# Shaping a nanobody against a bacterial CENP-V/GFA domain

The target is a bacterial protein containing a CENP-V/GFA domain, and the sequence here may represent only that domain. The binder is a nanobody, numbered sequentially along its chain and not by an antibody scheme.

Target: MPQKYIGSCHCGAVAFETELDTASCITCNCSMCGRAGTVLSFVPENAFHLQKGADELTDYLFHKEHIHHVFCQTCGIKPFAYAKGENGETTYAVNLRCLENLDIDSLTPQKVDGKSY

Starting nanobody: QVQLQESGGGLVQAGGSLRLSCAASGSIFSINAGGWYRQAPGKEREFVAGIRSNGTTEYADSVKGRFTISRDNAKNTVYLQMNSLKPEDTAVYYCAVDPRYLFREGGGPGFGADYWGQGTQVTVSS

Co-folded model of the target and the binder:
């Protein structure tokens, strides 16, 4: 069932709220996700709200410049990424490791092969 | 884990109609894309129809004008209305969902999918 969560980087400079269902989560073996160690859920833009820290993010565009990999410029944590489609839609990839009151070890993420896409 | 459940398959005469349904746990269809693929005996699985969260639809050329994809977000369900069925439409139809479509490197039309249903048989007799 979708629930509301609060998330942040480690130092607290970046904070957000999101509505998501943790039963739908993945880990990915692509070069970025493998190094960042993220556990991801995907939400539409109307379910994601950056509460503070828009100016505290470093934006790294990789390969396809429509995908924004953002990191807290102070503590280096990757709290989310986002992608914009050609039709104006935005989807957020939320790093579940950054959510408050979530037992990350209770999750069984689907392992996806990002190298073959 | 996300589970997809197809229903609505069966045996139908050529020229007839069927409506397939795919229900998902959670709000998975509101994220990006839901769709249908099919696999006929001895053939590769092929894209049939897709619908994105913004309502954009896409169809394989072989089904345009005969099939209609739609969704009901309140029921977390995607539908495929299949009209004017032909024997060539005989296949196992699979529901598929791709919440990370926009994040795929090298992605193309007829989205790939992270979650698949078990499939439902559609048989069109002449």
């Amino acid at each position: 069932m979708p629930q509301k969560y609060i998330g942040s980087c480690h130092c607290g400079a970046v904070a957000f709220e999101t509505e998501l269902d943790t039963a739908s989560c993945i880990t990915c073996n692509c070069s970025m996700c493998g190094r960042a160690g993220t556990v991801l859920s995907f939400v539409p833009e109307n379910a994601f709200h950056l509460q503070k820290g828009a100016d505290e993010l470093t934006d790294y565009l990789f390969h396809k410049e429509h995908i924004h990999h953002v990191f807290c410029q102070t503590c280096g944590i990757k709290p989310f990424a986002y992608a914009k489609g050609e039709n104006g839609e935005t989807t957020y990839a939320v790093n579940l490791r950054c959510l408050e009151n979530l037992d990350i070890d209770s999750l069984t993420p689907q392992k996806v092969d990002g190298k073959s896409y | 884990q996300v589970q997809l459940q197809e229903s609505g398959g069966g045996l139908v005469q050529a020229g007839g109609s069927l409506r397939l349904s795919c229900a998902a746990s959670g709000s998975i269809f509101s994220i990006n894309a839901g769709g249908w693929y099919r696999q006929a005996p001895g053939k590769e699985r092929e894209f049939v129809a897709g619908i994105r969260s913004n309502g954009t639809t896409e169809y394989a050329d072989s089904v345009k004008g005969r099939f209609t994809i739609s969704r009901d977000n309140a029921k977390n369900t995607v539908y495929l209305q299949m009209n004017s069925l032909k024997p060539e439409d005989t296949a196992v139809y699979y529901c598929a969902v791709d919440p990370r479509y926009l994040f795929r490197e090298g992605g193309g039309p007829g989205f790939g999918a992270d979650y698949w249903g078990q499939g439902t048989q559609v048989t069109v007799s002449s």

The target's site combines strand residues, including F42, A93 and V112, with loops that carry H66, E86 and Y117. Every structure and binding outcome below comes from computation, and none is measured. Each trial alters the template, meaning the best design so far. The first template is the starting nanobody, which cannot be placed reliably on the target.

## 1. F103A + G106Y

What F103A + G106Y produces, where the target is concerned, is weaker predicted binding. These changes remove one aromatic ring from the nanobody's CDR3 and add another in place of a flexible glycine. Neither design has a dependable pose, so contacts cannot explain the difference.

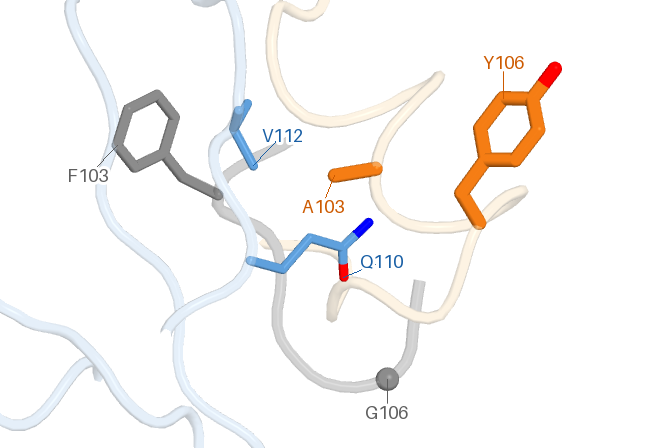
F103A + G106Y near target Q110 and V112, with the old binder laid onto the new pose and old side chains gray, new ones orange and target residues blue. The close-ups each come from a single predicted structure, whose polar contacts are dashed; only those that persist from model to model count as bonds in the text.

## 2. G26I + I31M + S53T + A113G

The G26I + I31M + S53T + A113G variant is predicted to bind far more strongly than the template, and replaces it.

A defined pose now emerges. In CDR1, I26 touches target S24, and M31 lies against target F42, V43 and P44, a nonpolar patch that plausibly suits a flexible methionine. In CDR2, T53 hydrogen bonds to target E86 through both backbone and side chain. G113 in CDR3 makes no lasting contact. The credit belongs to the changes as a group.

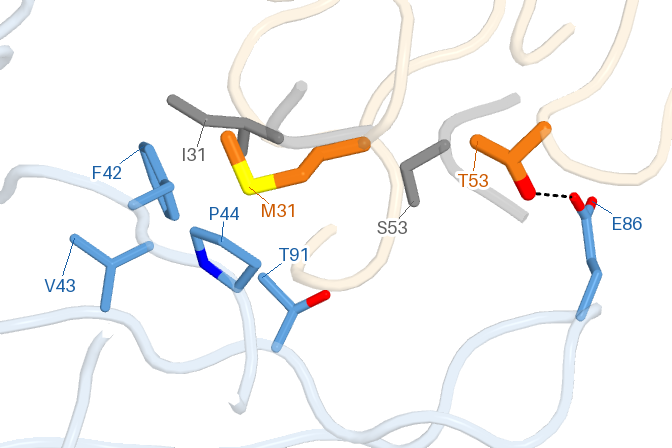
I31M and S53T with target F42, V43, P44, E86 and T91.

## 3. M31D + T53S + T56R + Y101G

If M31D + T53S + T56R + Y101G goes ahead, the template is expected to remain by far the better binder. The variant has no reliable pose. Aspartate brings charge to the nonpolar patch that M31 covers, while the nanobody's T53 and Y101 both lose their original side chains, which hydrogen bond to target E86. T56 has no steady partner to lose. Several causes are plausible, and none is isolated.

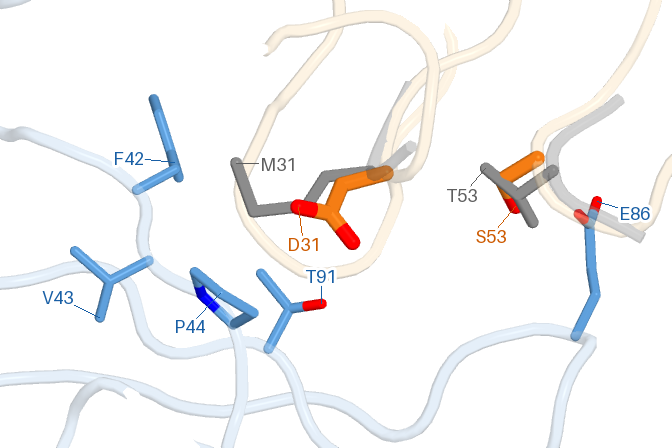
M31D and T53S laid onto the earlier pose, with target F42, V43, P44, E86 and T91.

## 4. Y115P

What Y115P produces is much weaker predicted binding. In the template, Y115 of CDR3 rests against target Q110 and hydrogen bonds to it, whereas the variant cannot be placed with confidence. Proline removes the tyrosine side chain, but it also restricts the backbone and lacks an amide hydrogen, so it may distort the base of the loop.

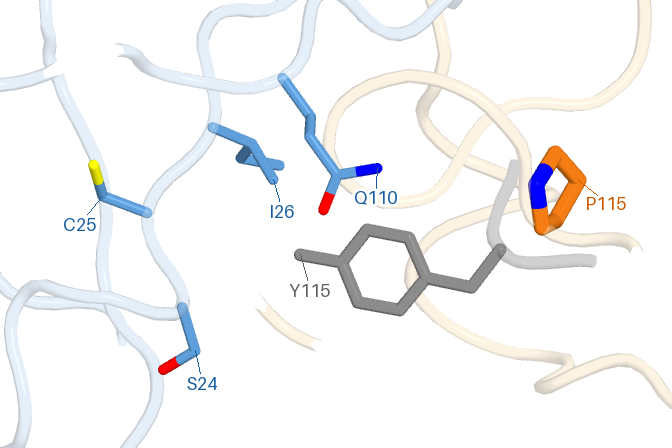
Y115P laid onto the earlier pose, with target S24, C25, I26 and Q110.

## 5. L102Y + R104Y

It seems from the modelling that the L102Y + R104Y variant binds far less strongly than the template. The nanobody's L102 sits against target G85 and makes a backbone hydrogen bond to target H66, while R104 lies along target Y117. With the tyrosines, no clear pose remains. Their rigid rings may fit poorly where the aliphatic chains lie.

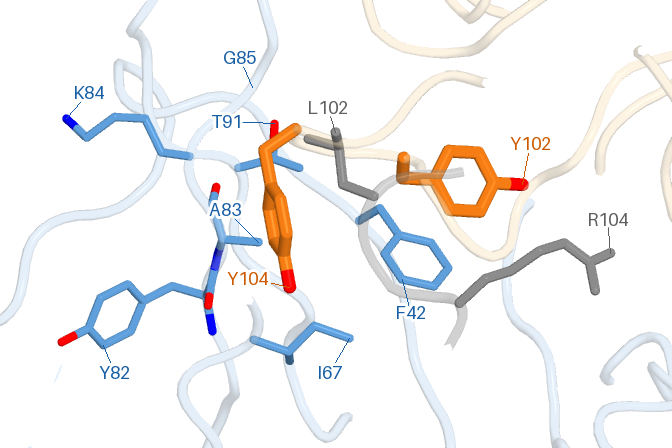
L102Y + R104Y laid onto the earlier pose, with target F42, I67, Y82 to G85 and T91.

## 6. Y101W + E105M

If Y101W + E105M goes ahead, the template is predicted to stay well in front. Tryptophan lacks the hydroxyl of Y101, the likely donor to target E86. Methionine might imitate the contact of E105 with target F62 and I67, but it is a poor substitute in the hydrogen bond to target H69. The pose becomes uncertain, and either change could be responsible.

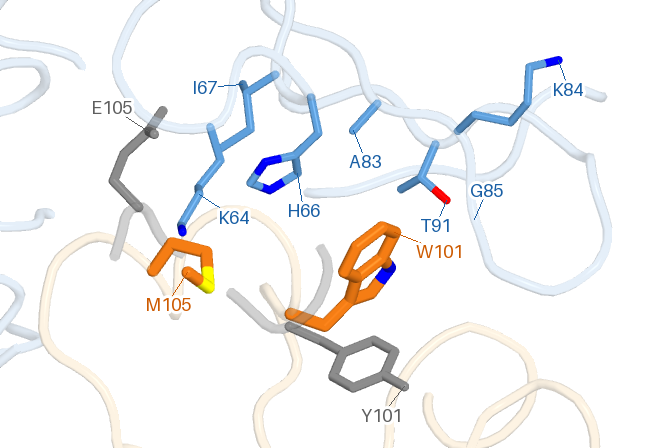
Y101W + E105M laid onto the earlier pose, with target K64, H66, I67, A83 to G85 and T91.

## 7. R100L

What R100L produces is tighter predicted binding, and the variant becomes the template. The arginine in CDR3 lies against target I26, C28 and V112, with no salt bridge to compensate for placing a charge there. Leucine keeps the contacts with C28 and V112 and probably costs less to bury. Nearby, the nanobody's R104 gains hydrogen bonds, from its backbone to target H66 and from its side chain to the backbone of target D113.

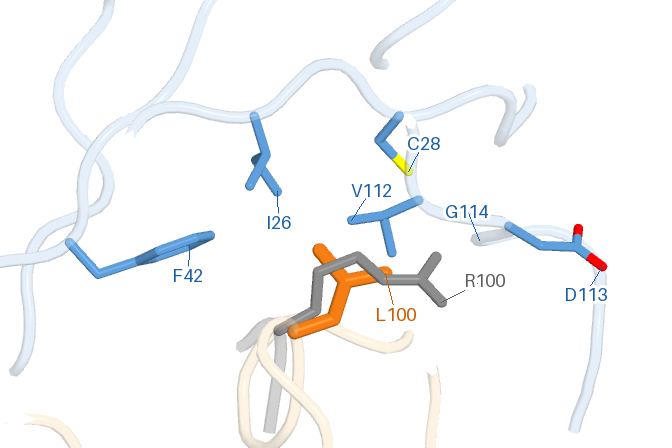
R100L with target I26, C28, F42, V112, D113 and G114.

## 8. P99R + L100M + F103L + G106S

The P99R + L100M + F103L + G106S variant appears in the computation to bind much less strongly than the template, and has no trustworthy pose. In the template, P99 and L100 meet target V112, and the backbone of G106 hydrogen bonds to target K64. F103 nestles among target F42, I67, A81, Y82, A83, T91, Y92 and A93. Leucine may underfill that pocket, although the accompanying changes prevent a firm attribution.

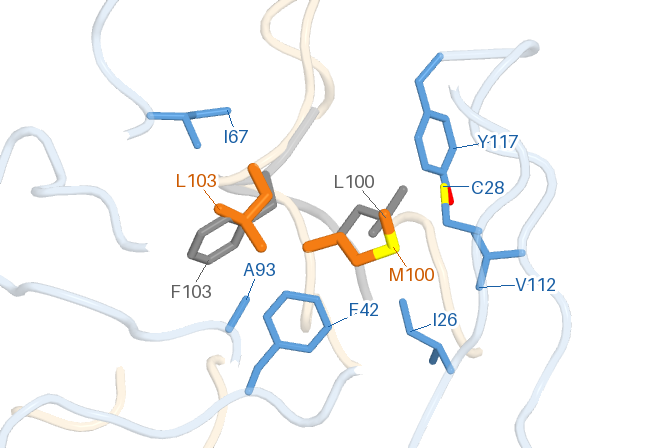
F103L and L100M with target I26, C28, F42, I67, A93, V112 and Y117.

## 9. D114N

If D114N goes ahead, the template is expected to be roughly matched as a binder. Aspartate and asparagine at this CDR3 position both touch target V112 and hydrogen bond to the backbone of target D113. The negative charge therefore seems dispensable when shape and polarity are preserved. The template keeps D114.

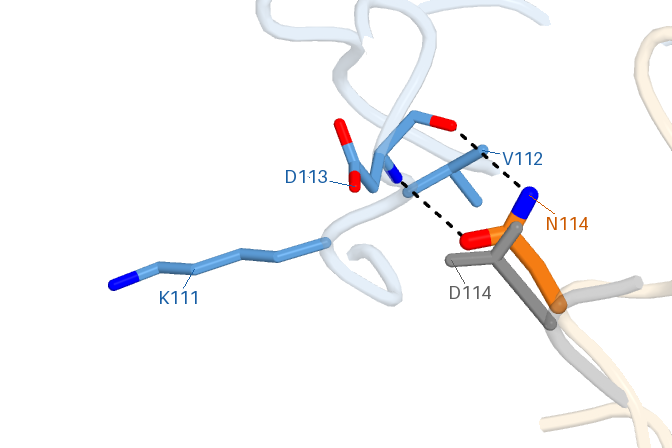
D114N with target K111, V112 and D113.

## 10. D114L + Y115H

What D114L + Y115H produces is weaker predicted binding. The leucine side chain cannot hydrogen bond to the backbone of target D113, and it meets target Y117 instead of V112. H115 does not maintain the tyrosine's hold on target Q110, and the nanobody's Q1 and V2 lose their contacts with target A23 and Q110. New contacts, from M31 to target T91 and from N54 to target N87, apparently do not compensate.

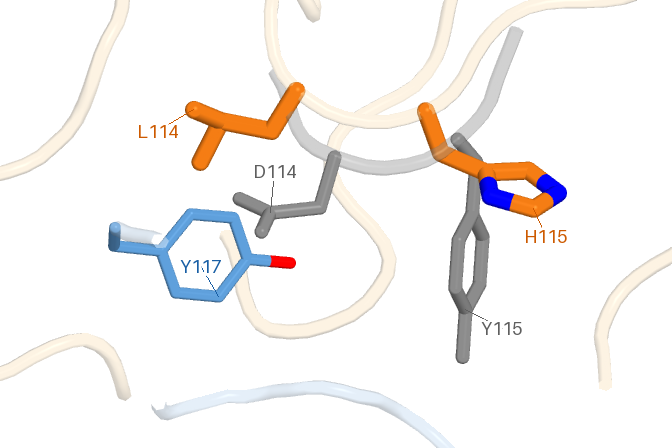
D114L + Y115H near target Y117, with the old binder laid onto the new pose.

## 11. A33G + P99L + Y101F + E105D

It seems that the A33G + P99L + Y101F + E105D variant, as modelled, binds far less strongly than the template. Its placement is unreliable. Phenylalanine removes the hydroxyl available to target E86, and aspartate shortens the reach toward target H69. Replacing P99, beside target V112, may also loosen CDR3, while the nanobody's A33 has no regular target contact. Even conservative changes can be costly in combination.

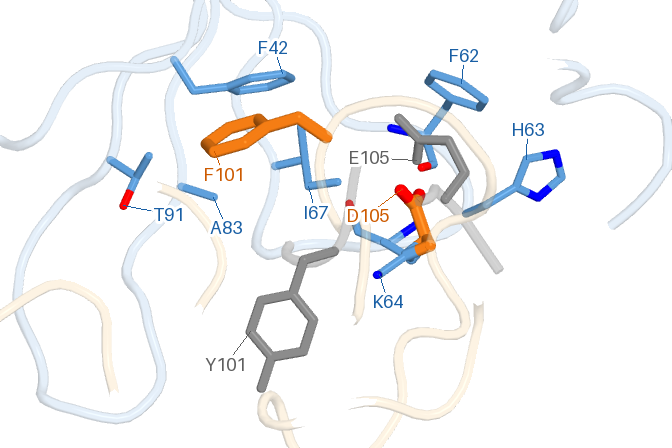
E105D and Y101F with target F42, F62, H63, K64, I67, A83 and T91.

## 12. F103H

If F103H goes ahead, the template is predicted to remain much the stronger binder. This change alone is enough to leave the pose unresolved. Histidine retains a flat ring, but it is smaller and more polar than phenylalanine. The pocket lined by target F42, I67, A81 and A93 probably offers its nitrogens little in exchange for the water they give up.

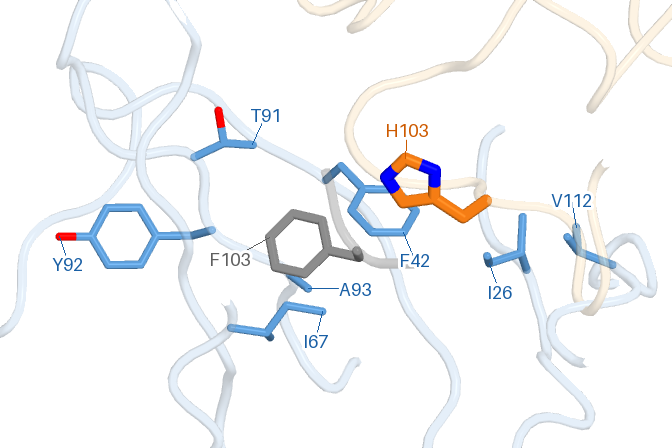
F103H laid onto the earlier pose, with target I26, F42, I67, T91, Y92, A93 and V112.

## 13. R52Q + L102Q

What R52Q + L102Q produces is a large fall in predicted binding, with no convincing pose. R52 in CDR2 forms a salt bridge with target E86, which neutral glutamine cannot reproduce. The other glutamine puts a polar group where L102 rests against target G85. Their separate costs are unknown.

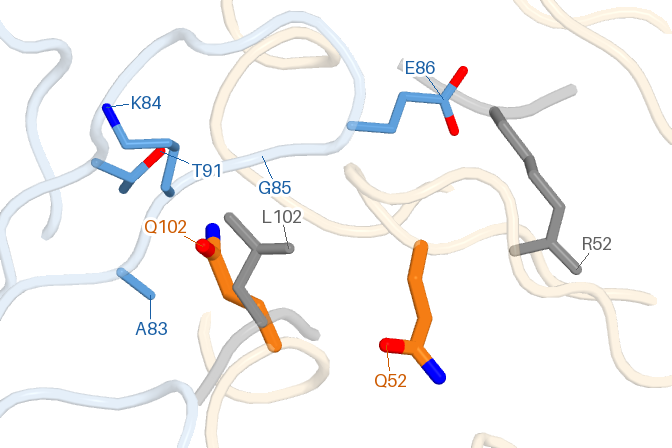
R52Q + L102Q with target A83, K84, G85, E86 and T91.

## 14. I26V + P99S + L102I + R104L

The I26V + P99S + L102I + R104L variant is computed to bind far less strongly than the template, and no pose is well supported. Leucine cannot supply the hydrogen bonds from R104 to the backbone of target D113 and S116. The other changes alter side chains that touch target S24, V112 and G85, so the arginine's loss is only one possible cause.

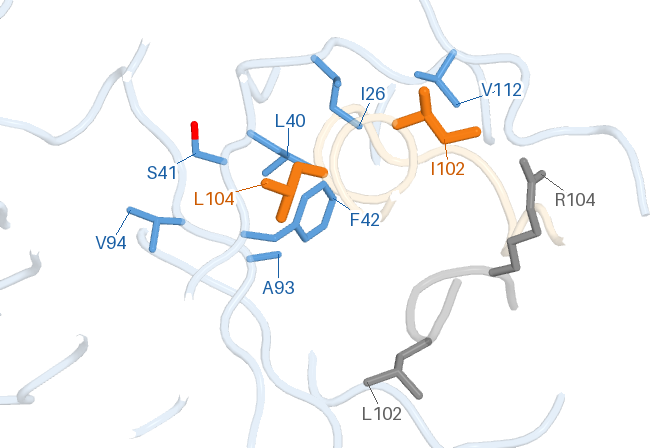
R104L and L102I laid onto the earlier pose, with target I26, L40, S41, F42, A93, V94 and V112.

## 15. I28F + Y115L

If I28F + Y115L goes ahead, the template is expected to be outperformed, so both changes are carried forward.

I28 in CDR1 makes no consistent contact, whereas the longer phenylalanine reaches target S24 and F42. L115 still leans on target Q110 without the tyrosine's hydrogen bond, which suggests that this bond is not essential. Neighbouring contacts rearrange: the nanobody's S27 engages target D21 and S24 as its I26 lets go of S24, and its V2 takes over from Q1 against target Q110. The added aromatic contact is a plausible source of the gain, but neither change is tested alone.

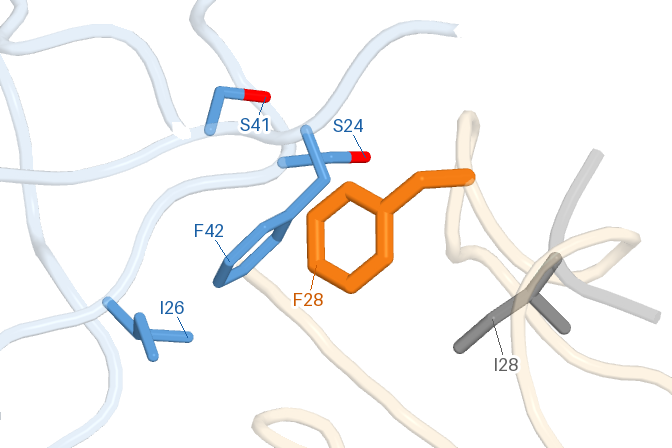
I28F with target S24, I26, S41 and F42.

## 16. G112R + L115V

What G112R + L115V produces is essentially unaltered predicted binding, and the template stays. Arginine forms a salt bridge with target D113 from a CDR3 position that previously has no steady contact. Valine touches target Q110 just as leucine does. The bridge may be worth little in competition with water, or the changes may offset each other.

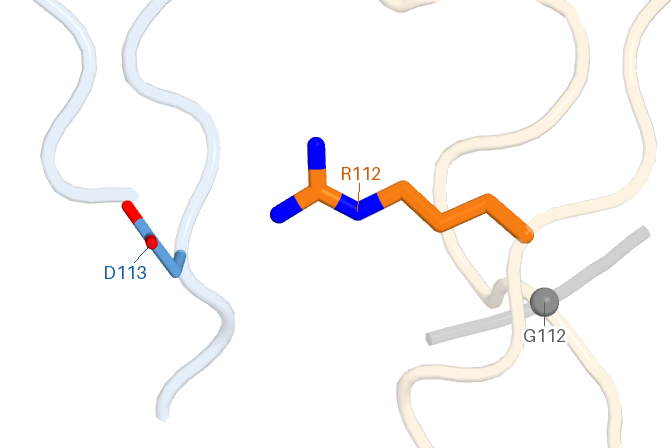
G112R with target D113.

## 17. F28Y + P99Q + L100F + R104I

It seems from the prediction that the F28Y + P99Q + L100F + R104I variant binds much less strongly than the template.

The interface shifts. Y28 leaves target S24 and F42 for P2, E19, V43, P44 and A47, and Q99 meets target F42 instead of V112. F100 extends the leucine's contacts to target C33, L40 and F42. I104 stays against target Y117 but loses the hydrogen bonds to H66 and D113. Broader contact does not ensure a better fit, and the lost polar anchors may matter more.

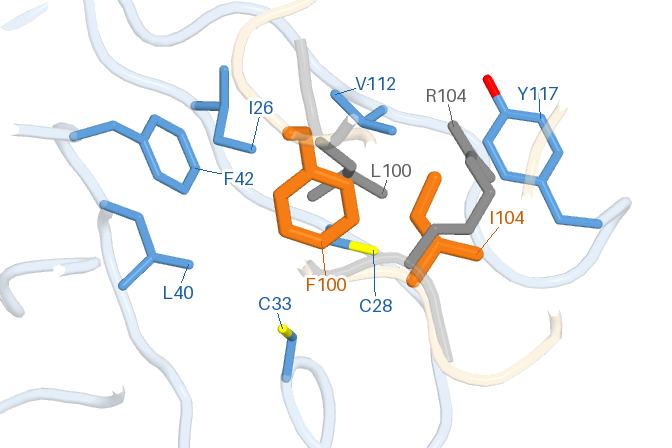
L100F and R104I with target I26, C28, C33, L40, F42, V112 and Y117.

## 18. Y101G

If Y101G goes ahead, the template is predicted to be the better binder by a wide margin. The tyrosine both lies against target E86 and hydrogen bonds to it, while glycine makes no stable contact and may leave CDR3 more mobile. Distant contacts also move, with the nanobody's S27 releasing target D21 and S24. Here the change stands alone, so the loss traces to position 101.

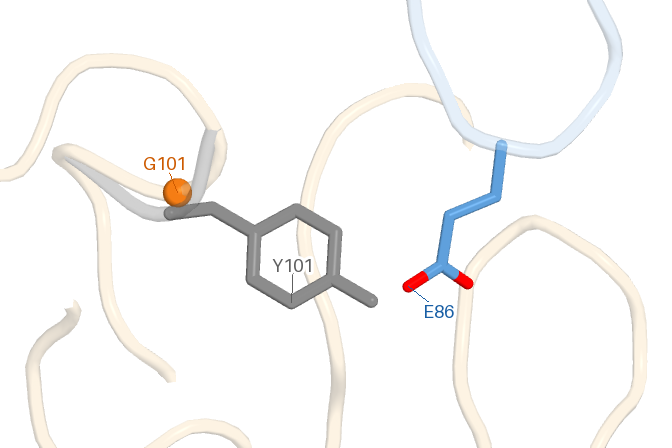
Y101G with target E86.

## What the target favors

The best design comes from trial 15 and carries G26I + I28F + I31M + S53T + R100L + A113G + Y115L. Its predicted binding is far better than that of the start, although the modelled interface is only moderately confident.

Final nanobody: QVQLQESGGGLVQAGGSLRLSCAASISFFSMNAGGWYRQAPGKEREFVAGIRTNGTTEYADSVKGRFTISRDNAKNTVYLQMNSLKPEDTAVYYCAVDPLYLFREGGGPGFGGDLWGQGTQVTVSS

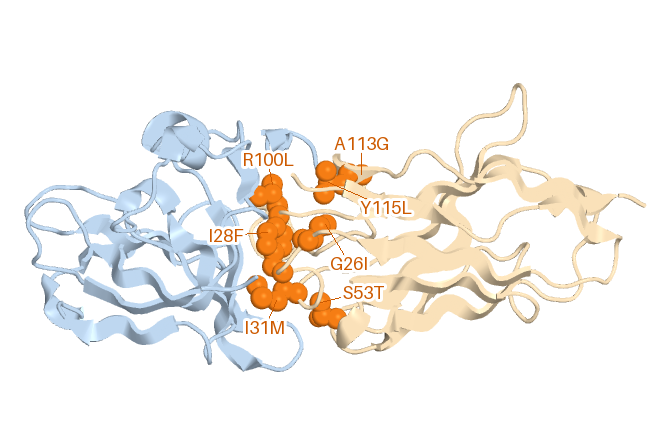
The final complex, with the target pale blue, the binder pale orange and side chains that differ from the start shown as orange spheres.

The predictions favor a nonpolar centre with polar anchors around it. Single changes give the clearest evidence: the nanobody does best with phenylalanine at 103 in the pocket around target F42 and A93, leucine over arginine at 100 beside target C28 and V112, and tyrosine at 101 against target E86.

Combined changes give less direct support to the nanobody's F28 and M31 over target F42, R52 and T53 at target E86, and R104 and E105 bonding to the target's D113 backbone and H69. P99 and L102 also appear worth keeping. Position 114 accepts aspartate or asparagine, and 115 accommodates tyrosine, leucine or valine against target Q110.

The predictions disfavor a polar ring at 103, glycine at 101, proline at 115, and combinations that give up the polar anchors for extra nonpolar contact.